Shaping a minibinder for ATP synthase subunit delta

The surface covered by the binder was a helical face of ATP synthase subunit delta from a Clostridia bacterium, where nonpolar side chains lay among charged and polar ones. All structures and binding outcomes described here were computed, and none was measured in an experiment.

Target sequence: MKKRQTVARRYAEAFFALALEQGLLEQVANDLELLRKTLEENRDLTLLVENQRIPAHRKYQVMGKIFAGRVENLTLNFLGVIFAKRREYYLKQIVAEFFQKADRHQGIMEVEIRTAVELSPETARSLETRLARSTGNKLRLKFRVQPELLGGALIRMGDKVIDGSVATKLKRLQQKLSSQGALS

Starting minibinder, 89 residues: MVFSELDEFDEKLEKASSKELEELAEELQDKLDEEEDKEEVDEEKVEEIYELLKKIVKKTPSKKMSPKSRNFVKILLYLVKAFLSFFND

Structure prediction before any mutation:
């Protein structure tokens, strides 16, 4: 495992466990989403955060001015620790690891569903219900339209892929007929 | 070892101000950072750091520490706990 991933994972696990202990998990998750968006939308702030020549207390003051009253004090204190320990470069990865941990804690399974045409809301809801019942998990569904499938669905759940597309069924039939083409 | 005897550490904790408790916690985290850089990590030393941080956290309510200082020490404790969990996985 790369050292960068291990450091980020430890910080995310620590923050997750502390947020859970204090009953603030949902609030902290919202805070980290706001932080992520604010940094993505503000290049100057991102450069300030990542500049290790700037004293940690100064970065903390700036973040306090931006976020006080909008995030939990625990979240601000966590940022302060990240700055004090000079882990600014891991911040984006720490946030990503936190959300992965939060999803696993809630039993949320991320599922990508590809179809040849956009599903009706009714069909999408029915599919979600069947998948949730089959897996026993809450699901986060991502729908993609991929006309090359021709019909049916390709479902990806982590490393597992269930390919029920018409395109795949036709390829299997075509291969089967090619191997038996002398029969006719 | 961070301290040669636990009695000396306990006595230091009883006399420490809230600022001094923060400094002790940061010193323990710095020693963990040093241990993390080693090719062969001494798990007993990391466990000792964890137990010493737990003692510091136990003192934070009685030392009239600010909410910021309490969170700081708790965050450091959880970082060491996460490190120990990594070795068990």
């Amino acid at each position: 495992m790369k050292k960068r991933q291990t450091v980020a994972r430890r910080y995310a696990e620590a923050f997750f466990a502390l947020a859970l202990e204090q009953g603030l998990l949902e609030q902290v998750a919202n805070d980290l989403e706001l932080l992520r968006k604010t940094l993505e939308e503000n290049r100057d702030l991102t450069l300030l955060v990542e500049n290790q020549r700037i004293p940690a207390h100064r970065k903390y003051q700036v973040m306090g001015k931006i976020f006080a009253g909008r995030v939990e004090n625990l979240t601000l204190n966590f940022l302060g620790v990240i700055f004090a320990k000079r882990r600014e470069y891991y911040l984006k990865q720490i946030v990503a690891e936190f959300f992965q941990k939060a999803d696993r804690h809630q039993g949320i399974m991320e599922v990508e569903i590809r179809t040849a045409v956009e599903l009706s809301p009714e069909t999408a809801r029915s599919l979600e219900t069947r998948l949730a019942r089959s897996t026993g998990n809450k699901l986060r569904l991502k729908f993609r339209v991929q006309p090359e499938l021709l019909g049916g669905a390709l479902i990806r759940m982590g490393d597992k892929v269930i390919d029920g597309s018409v395109a795949t069924k036709l390829k299997r039939l075509q291969q089967k007929l090619s191997s038996q083409g002398a029969l006719s | 070892m961070v301290f040669s005897e636990l009695d000396e550490f306990d006595e230091k904790l009883e006399k420490a101000s809230s600022k001094e408790l923060e400094e002790l916690a940061e010193e323990l985290q710095d020693k963990l950072d040093e241990e993390e850089d080693k090719e062969e990590v001494d798990e007993e030393k990391v466990e000792e750091i964890y137990e010493l941080l737990k003692k510091i956290v136990k003192k934070t309510p009685s030392k009239k520490m600010s909410p910021k200082s309490r969170n700081f020490v708790k965050i450091l404790l959880y970082l060491v706990k996460a490190f120990l969990s990594f070795f068990n996985d």

The binder's fourth helix lay along this face, while its second helix offered acidic side chains to target R10, K85 and R87. Each candidate carried swaps in the binder and was compared with the best design so far, initially the starting sequence.

The swap A82→P was predicted to be deleterious. Proline still touched target R10, as alanine had, but binder N71 lost its hydrogen bond to target N77, among other shifts. Proline lacks a backbone amide hydrogen and may have distorted the fourth helix.

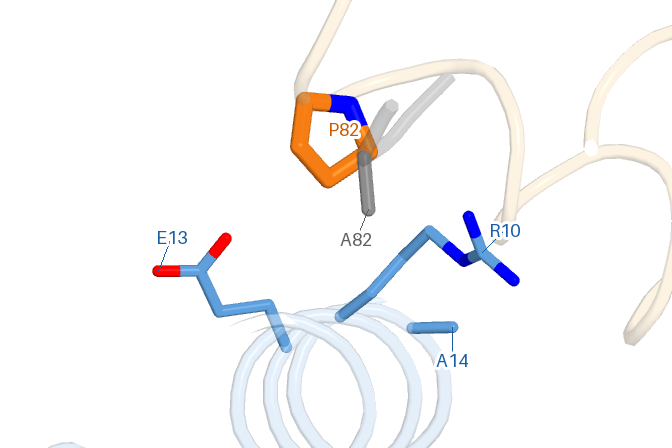
A82→P is shown with the old side chain in gray, the new one in orange, and target R10, E13 and A14 in blue. Each close-up shows one of several predicted models, with close polar atoms joined by dashes; only those that persist from model to model count as bonds in the text.

With I75→V, predicted affinity was far lower. The isoleucine, on the fourth helix, had nestled against target N77, F78 and V81, and the valine candidate could not be placed reliably. Valine is just one carbon smaller, suggesting that this patch needed close filling.

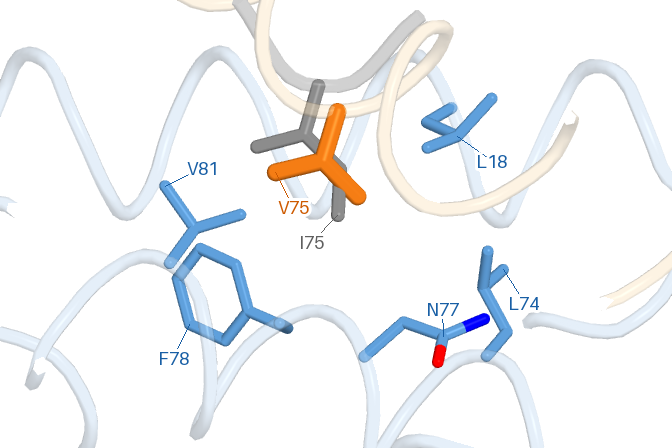
I75→V is shown among target L18, L74, N77, F78 and V81.

Q29→W, on the second helix, was predicted to be neutral. Glutamine had touched target K85, and the larger ring also reached V81 and A84. Binder D30 lost its salt bridge to target K85, however, perhaps offsetting the added packing.

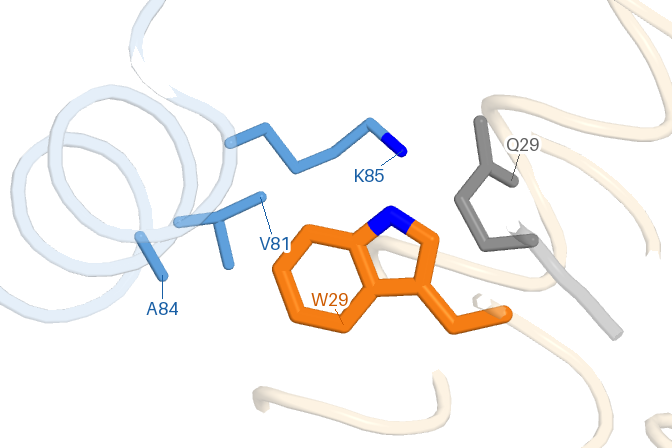
Q29→W appears beside target V81, A84 and K85.

D33→N came out level in the prediction. Removing this charge from the second helix ended salt bridges to target K85 and R87, while binder A82 gained contact with target E13. These bridges may have contributed little, as is common when water competes for charged groups.

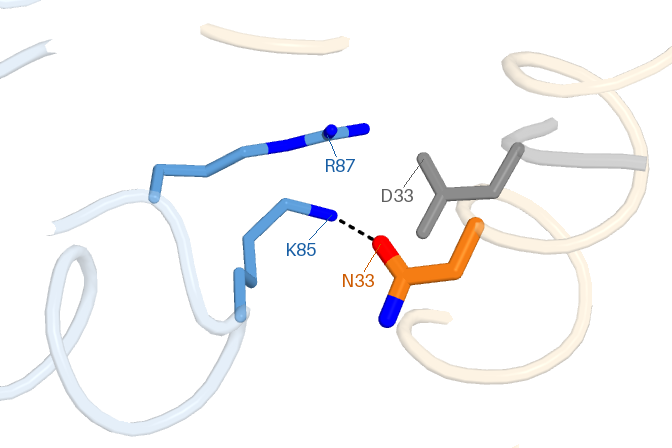
D33→N is drawn with target K85 and R87.

E36→R was predicted to impair binding severely. The glutamate, on the second helix, had paired with target R10, and no dependable complex emerged with arginine. Repulsion from target R10 and nearby R87 was a plausible cause.

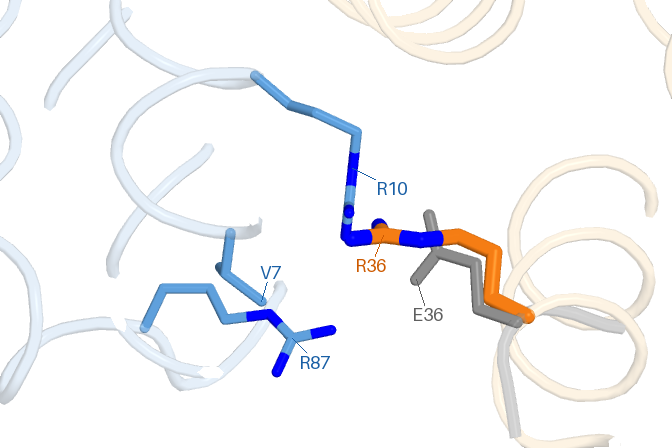
E36→R is overlaid on the earlier design's pose, near target V7, R10 and R87.

At the same position, E36→P was inferior by the score. The salt bridge to target R10 gave way to a glancing contact. Both the missing charge and strain in the helix could have contributed.

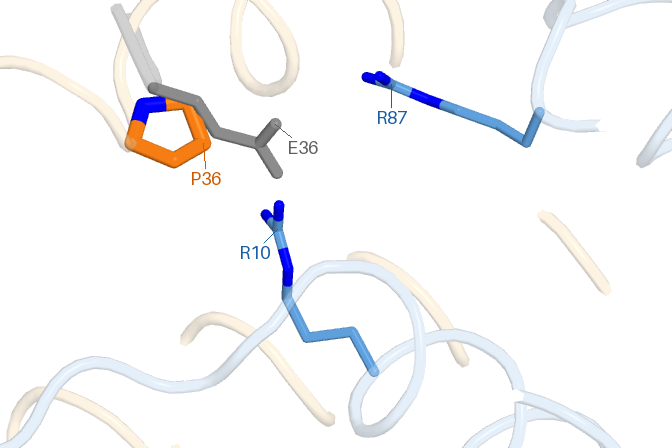
E36→P is shown with target R10 and R87.

The Y78→K candidate came out far behind in the prediction. From the fourth helix, tyrosine had covered target A14, A17, L18 and E21 and hydrogen-bonded to E21. Lysine could in principle pair with that glutamate, but the binder's placement became uncertain, probably because a flexible, charged chain replaced the ring poorly.

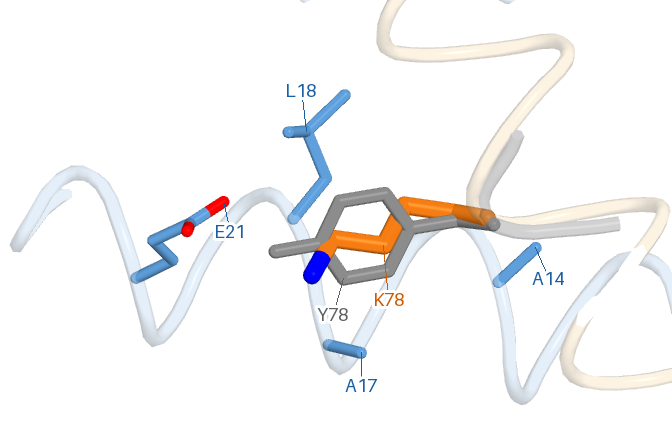
Y78→K appears with target A14, A17, L18 and E21.

Together, K74→I and I75→A were predicted to be strongly deleterious. Binder K74 had touched target L18 and formed a salt bridge with E21, and binder I75 had filled the adjoining patch. No convincing complex remained. The earlier valine result suggested that shortening position 75 could suffice, although the swaps were not separated.

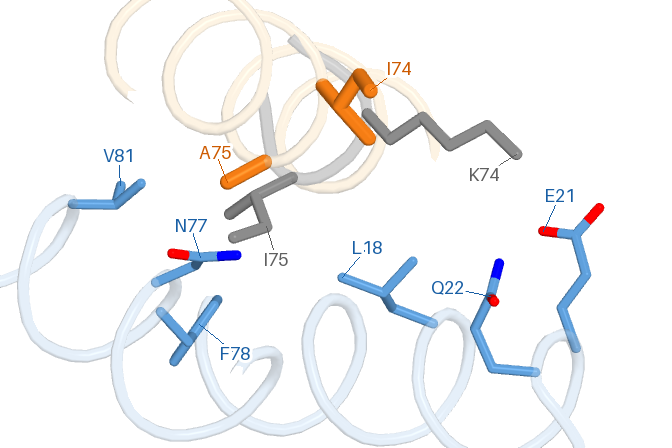
K74→I and I75→A are drawn with target L18, E21, Q22, N77, F78 and V81.

Predicted affinity was lower for N71→S combined with Y78→H. On the fourth helix, serine kept the hydrogen bond to target N77 but lost contact with L74. Histidine still covered target A14, A17 and L18 but no longer engaged E21. A flat ring seemed to preserve part of tyrosine's role, and either swap could have caused the decline.

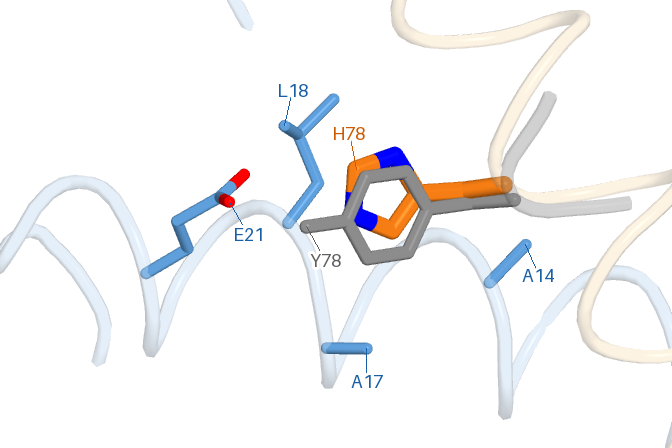
Y78→H is shown against target A14, A17, L18 and E21.

Y78→L was far inferior by the score. The model found no trustworthy arrangement with leucine in place of the ring over target A14, A17 and L18. Nonpolar character alone was apparently insufficient there.

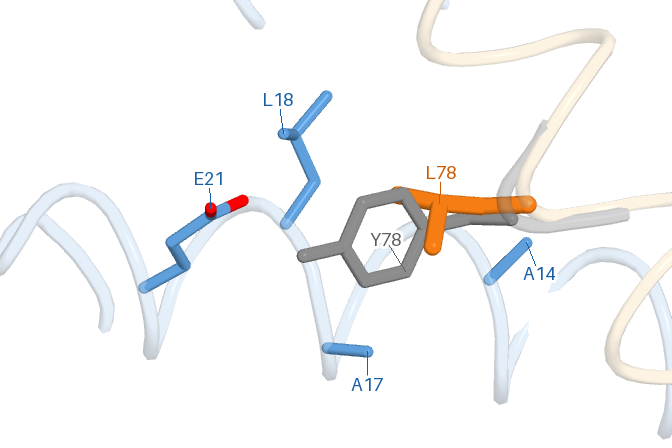
Y78→L is drawn beside target A14, A17, L18 and E21.

Pairing Y78→F with A82→I was predicted to impair binding greatly. Phenylalanine lacked the hydroxyl that had bonded to target E21, and isoleucine added bulk where alanine had met target R10. With both changed and the binding geometry unresolved, the loss could not be assigned to the hydroxyl alone.

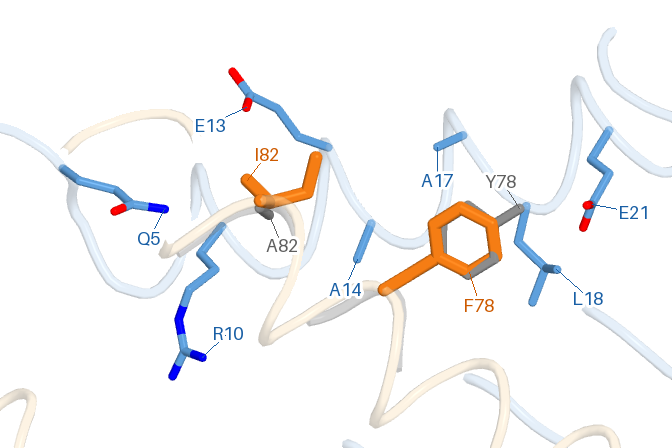
Y78→F and A82→I appear with target residues including R10, E13, A14, L18 and E21.

For Y78→A, predicted affinity was much lower. A methyl group could presumably neither span target A14, A17 and L18 nor replace the bond to E21, and the candidate had no well-defined placement. The starting sequence remained the best design so far.

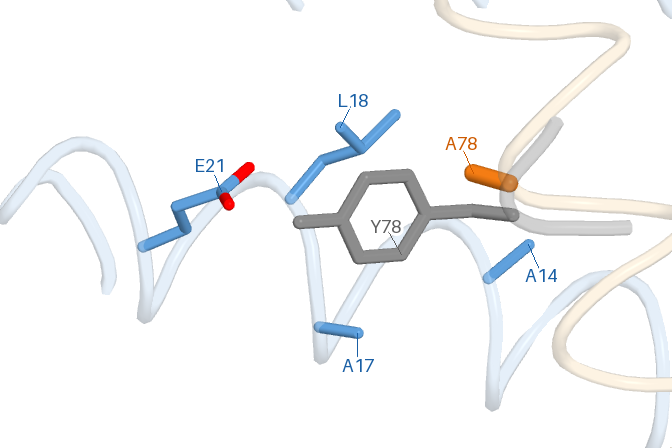
Y78→A is shown near target A14, A17, L18 and E21.

F86→E was predicted to be beneficial. Near the end of the fourth helix, phenylalanine had rested on target T6. Glutamate instead touched target Q5 and formed a salt bridge with R10, while binder A82 gained contact with target E13. An acid probably suited this basic region better than an aromatic ring, and the swap was carried forward.

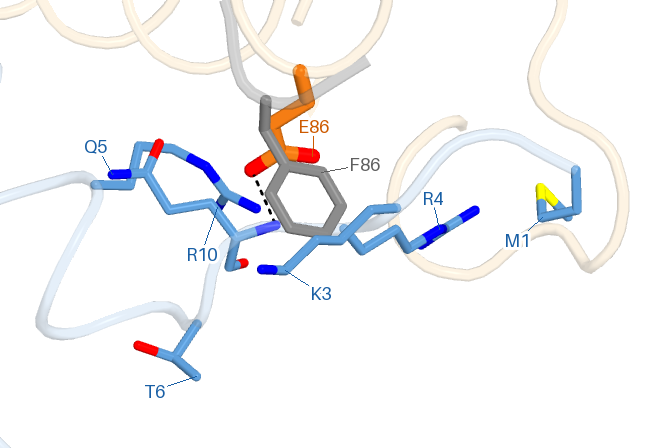
F86→E is drawn with target M1, K3, R4, Q5, T6 and R10.

Added to that design, A82→V left predicted affinity about the same. Valine kept alanine's contacts with target R10 and E13 and also reached A14. The site apparently had room for a slightly larger group without rewarding it, and alanine stayed.

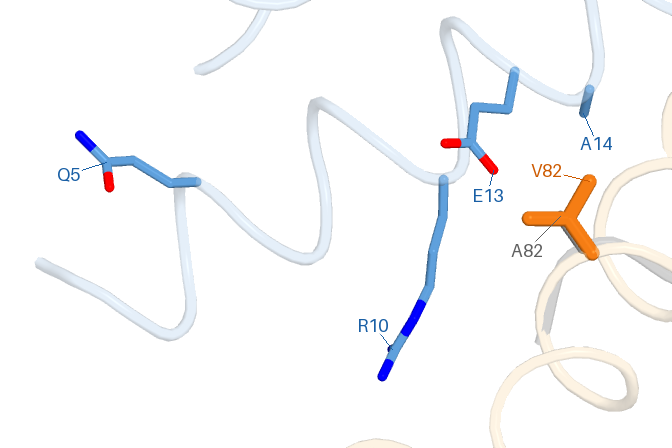
A82→V appears among target Q5, R10, E13 and A14.

The candidate with I75→W and L76→F fell far behind in the prediction. Binder I75 had fitted against target N77, F78 and V81, whereas binder L76 had only grazed V81. The large rings may have crowded the interface, but no credible complex was available to show this or to distinguish their effects.

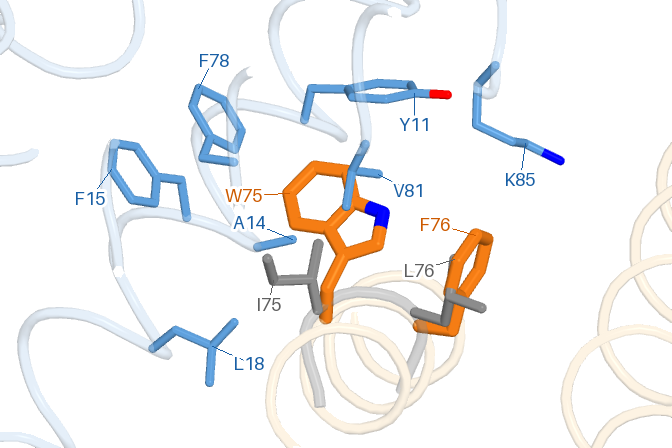
I75→W and L76→F are shown with target Y11, A14, F15, L18, F78, V81 and K85.

L79→I was neutral by the score and was not kept. Both isomers reached from the fourth helix to target Y11 and A14, although binder A82 lost contact with target E13. The position seemed tolerant of altered branching.

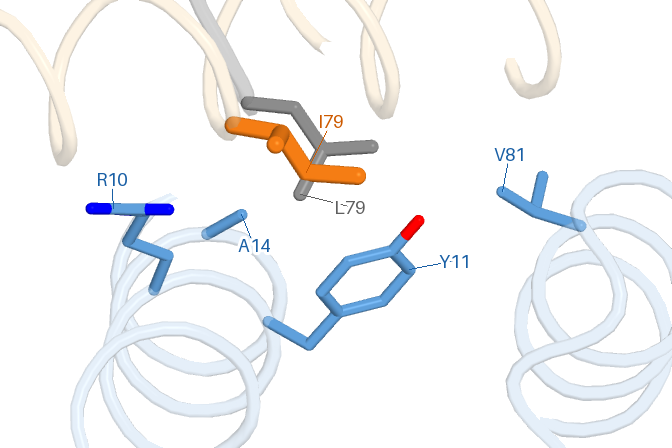
L79→I is drawn near target R10, Y11, A14 and V81.

Q29→M together with P67→E was predicted to improve binding. Methionine lay against target K85, as glutamine had. Early in the fourth helix, proline had scarcely reached target N77, whereas glutamate touched and hydrogen-bonded to target N73. Binder Y78 lost its packing against target E21 but kept the hydrogen bond. The new polar contact might explain the gain, but neither swap was tested alone, and both were carried forward.

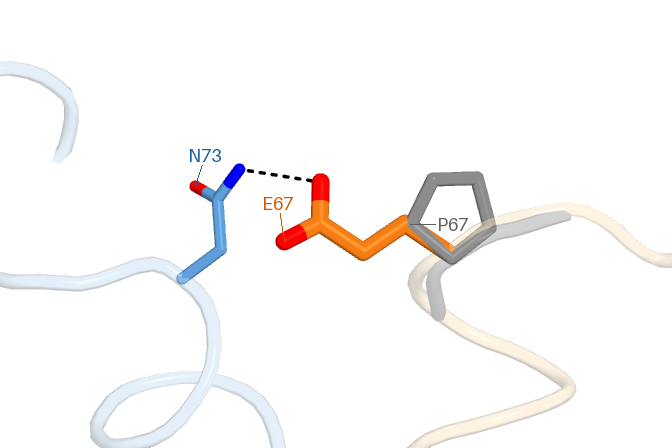
P67→E is shown beside target N73.

Combining E36→S with K74→R made little difference to predicted affinity, and neither was retained. Serine exchanged glutamate's salt bridges with target R10 and R87 for a backbone hydrogen bond to R4. Arginine rested on target L18, which the lysine by then only brushed. These contacts may have compensated, or binder E86 may have made another acid near target R10 less necessary.

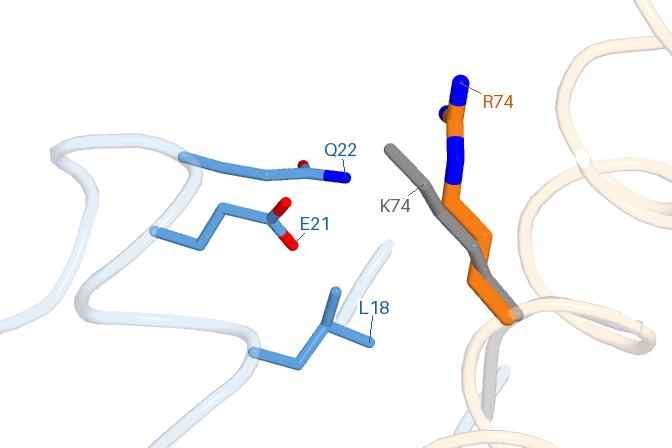
K74→R appears with target L18, E21 and Q22.

The best design overall carried Q29→M, P67→E and F86→E. It came out far ahead of the start in the prediction, with a confidently modelled interface.

Final sequence: MVFSELDEFDEKLEKASSKELEELAEELMDKLDEEEDKEEVDEEKVEEIYELLKKIVKKTPSKKMSEKSRNFVKILLYLVKAFLSEFND

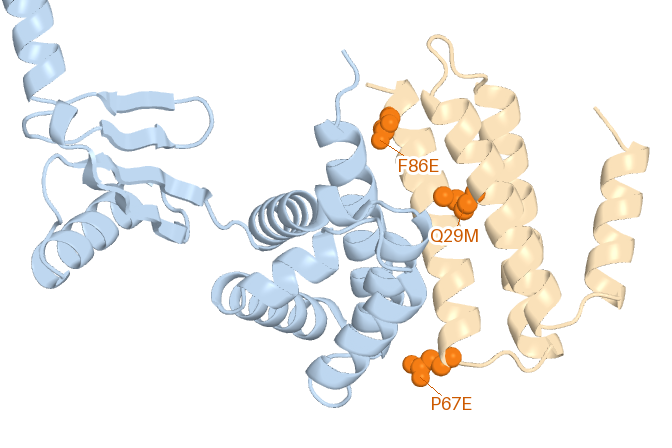
The whole final complex shows the target in pale blue and the binder in pale orange, with Q29→M, P67→E and F86→E as orange spheres.

Against this target, the predictions favored a closely fitted core on the binder's fourth helix: isoleucine at 75 against target N77, F78 and V81, and tyrosine at 78 across target A14, A17 and L18, bonded to E21. Binder position 79 accepted leucine or isoleucine, and position 82 alanine or valine. Around that core, they favored glutamate at 86 facing target R10 and, as a pair, methionine at 29 by target K85 and glutamate at 67 by target N73. The charge at binder position 33 appeared dispensable. They disfavored shrinking binder I75, putting large rings at 75 and 76 together, replacing Y78, placing arginine at 36, and introducing proline at helical positions 36 or 82.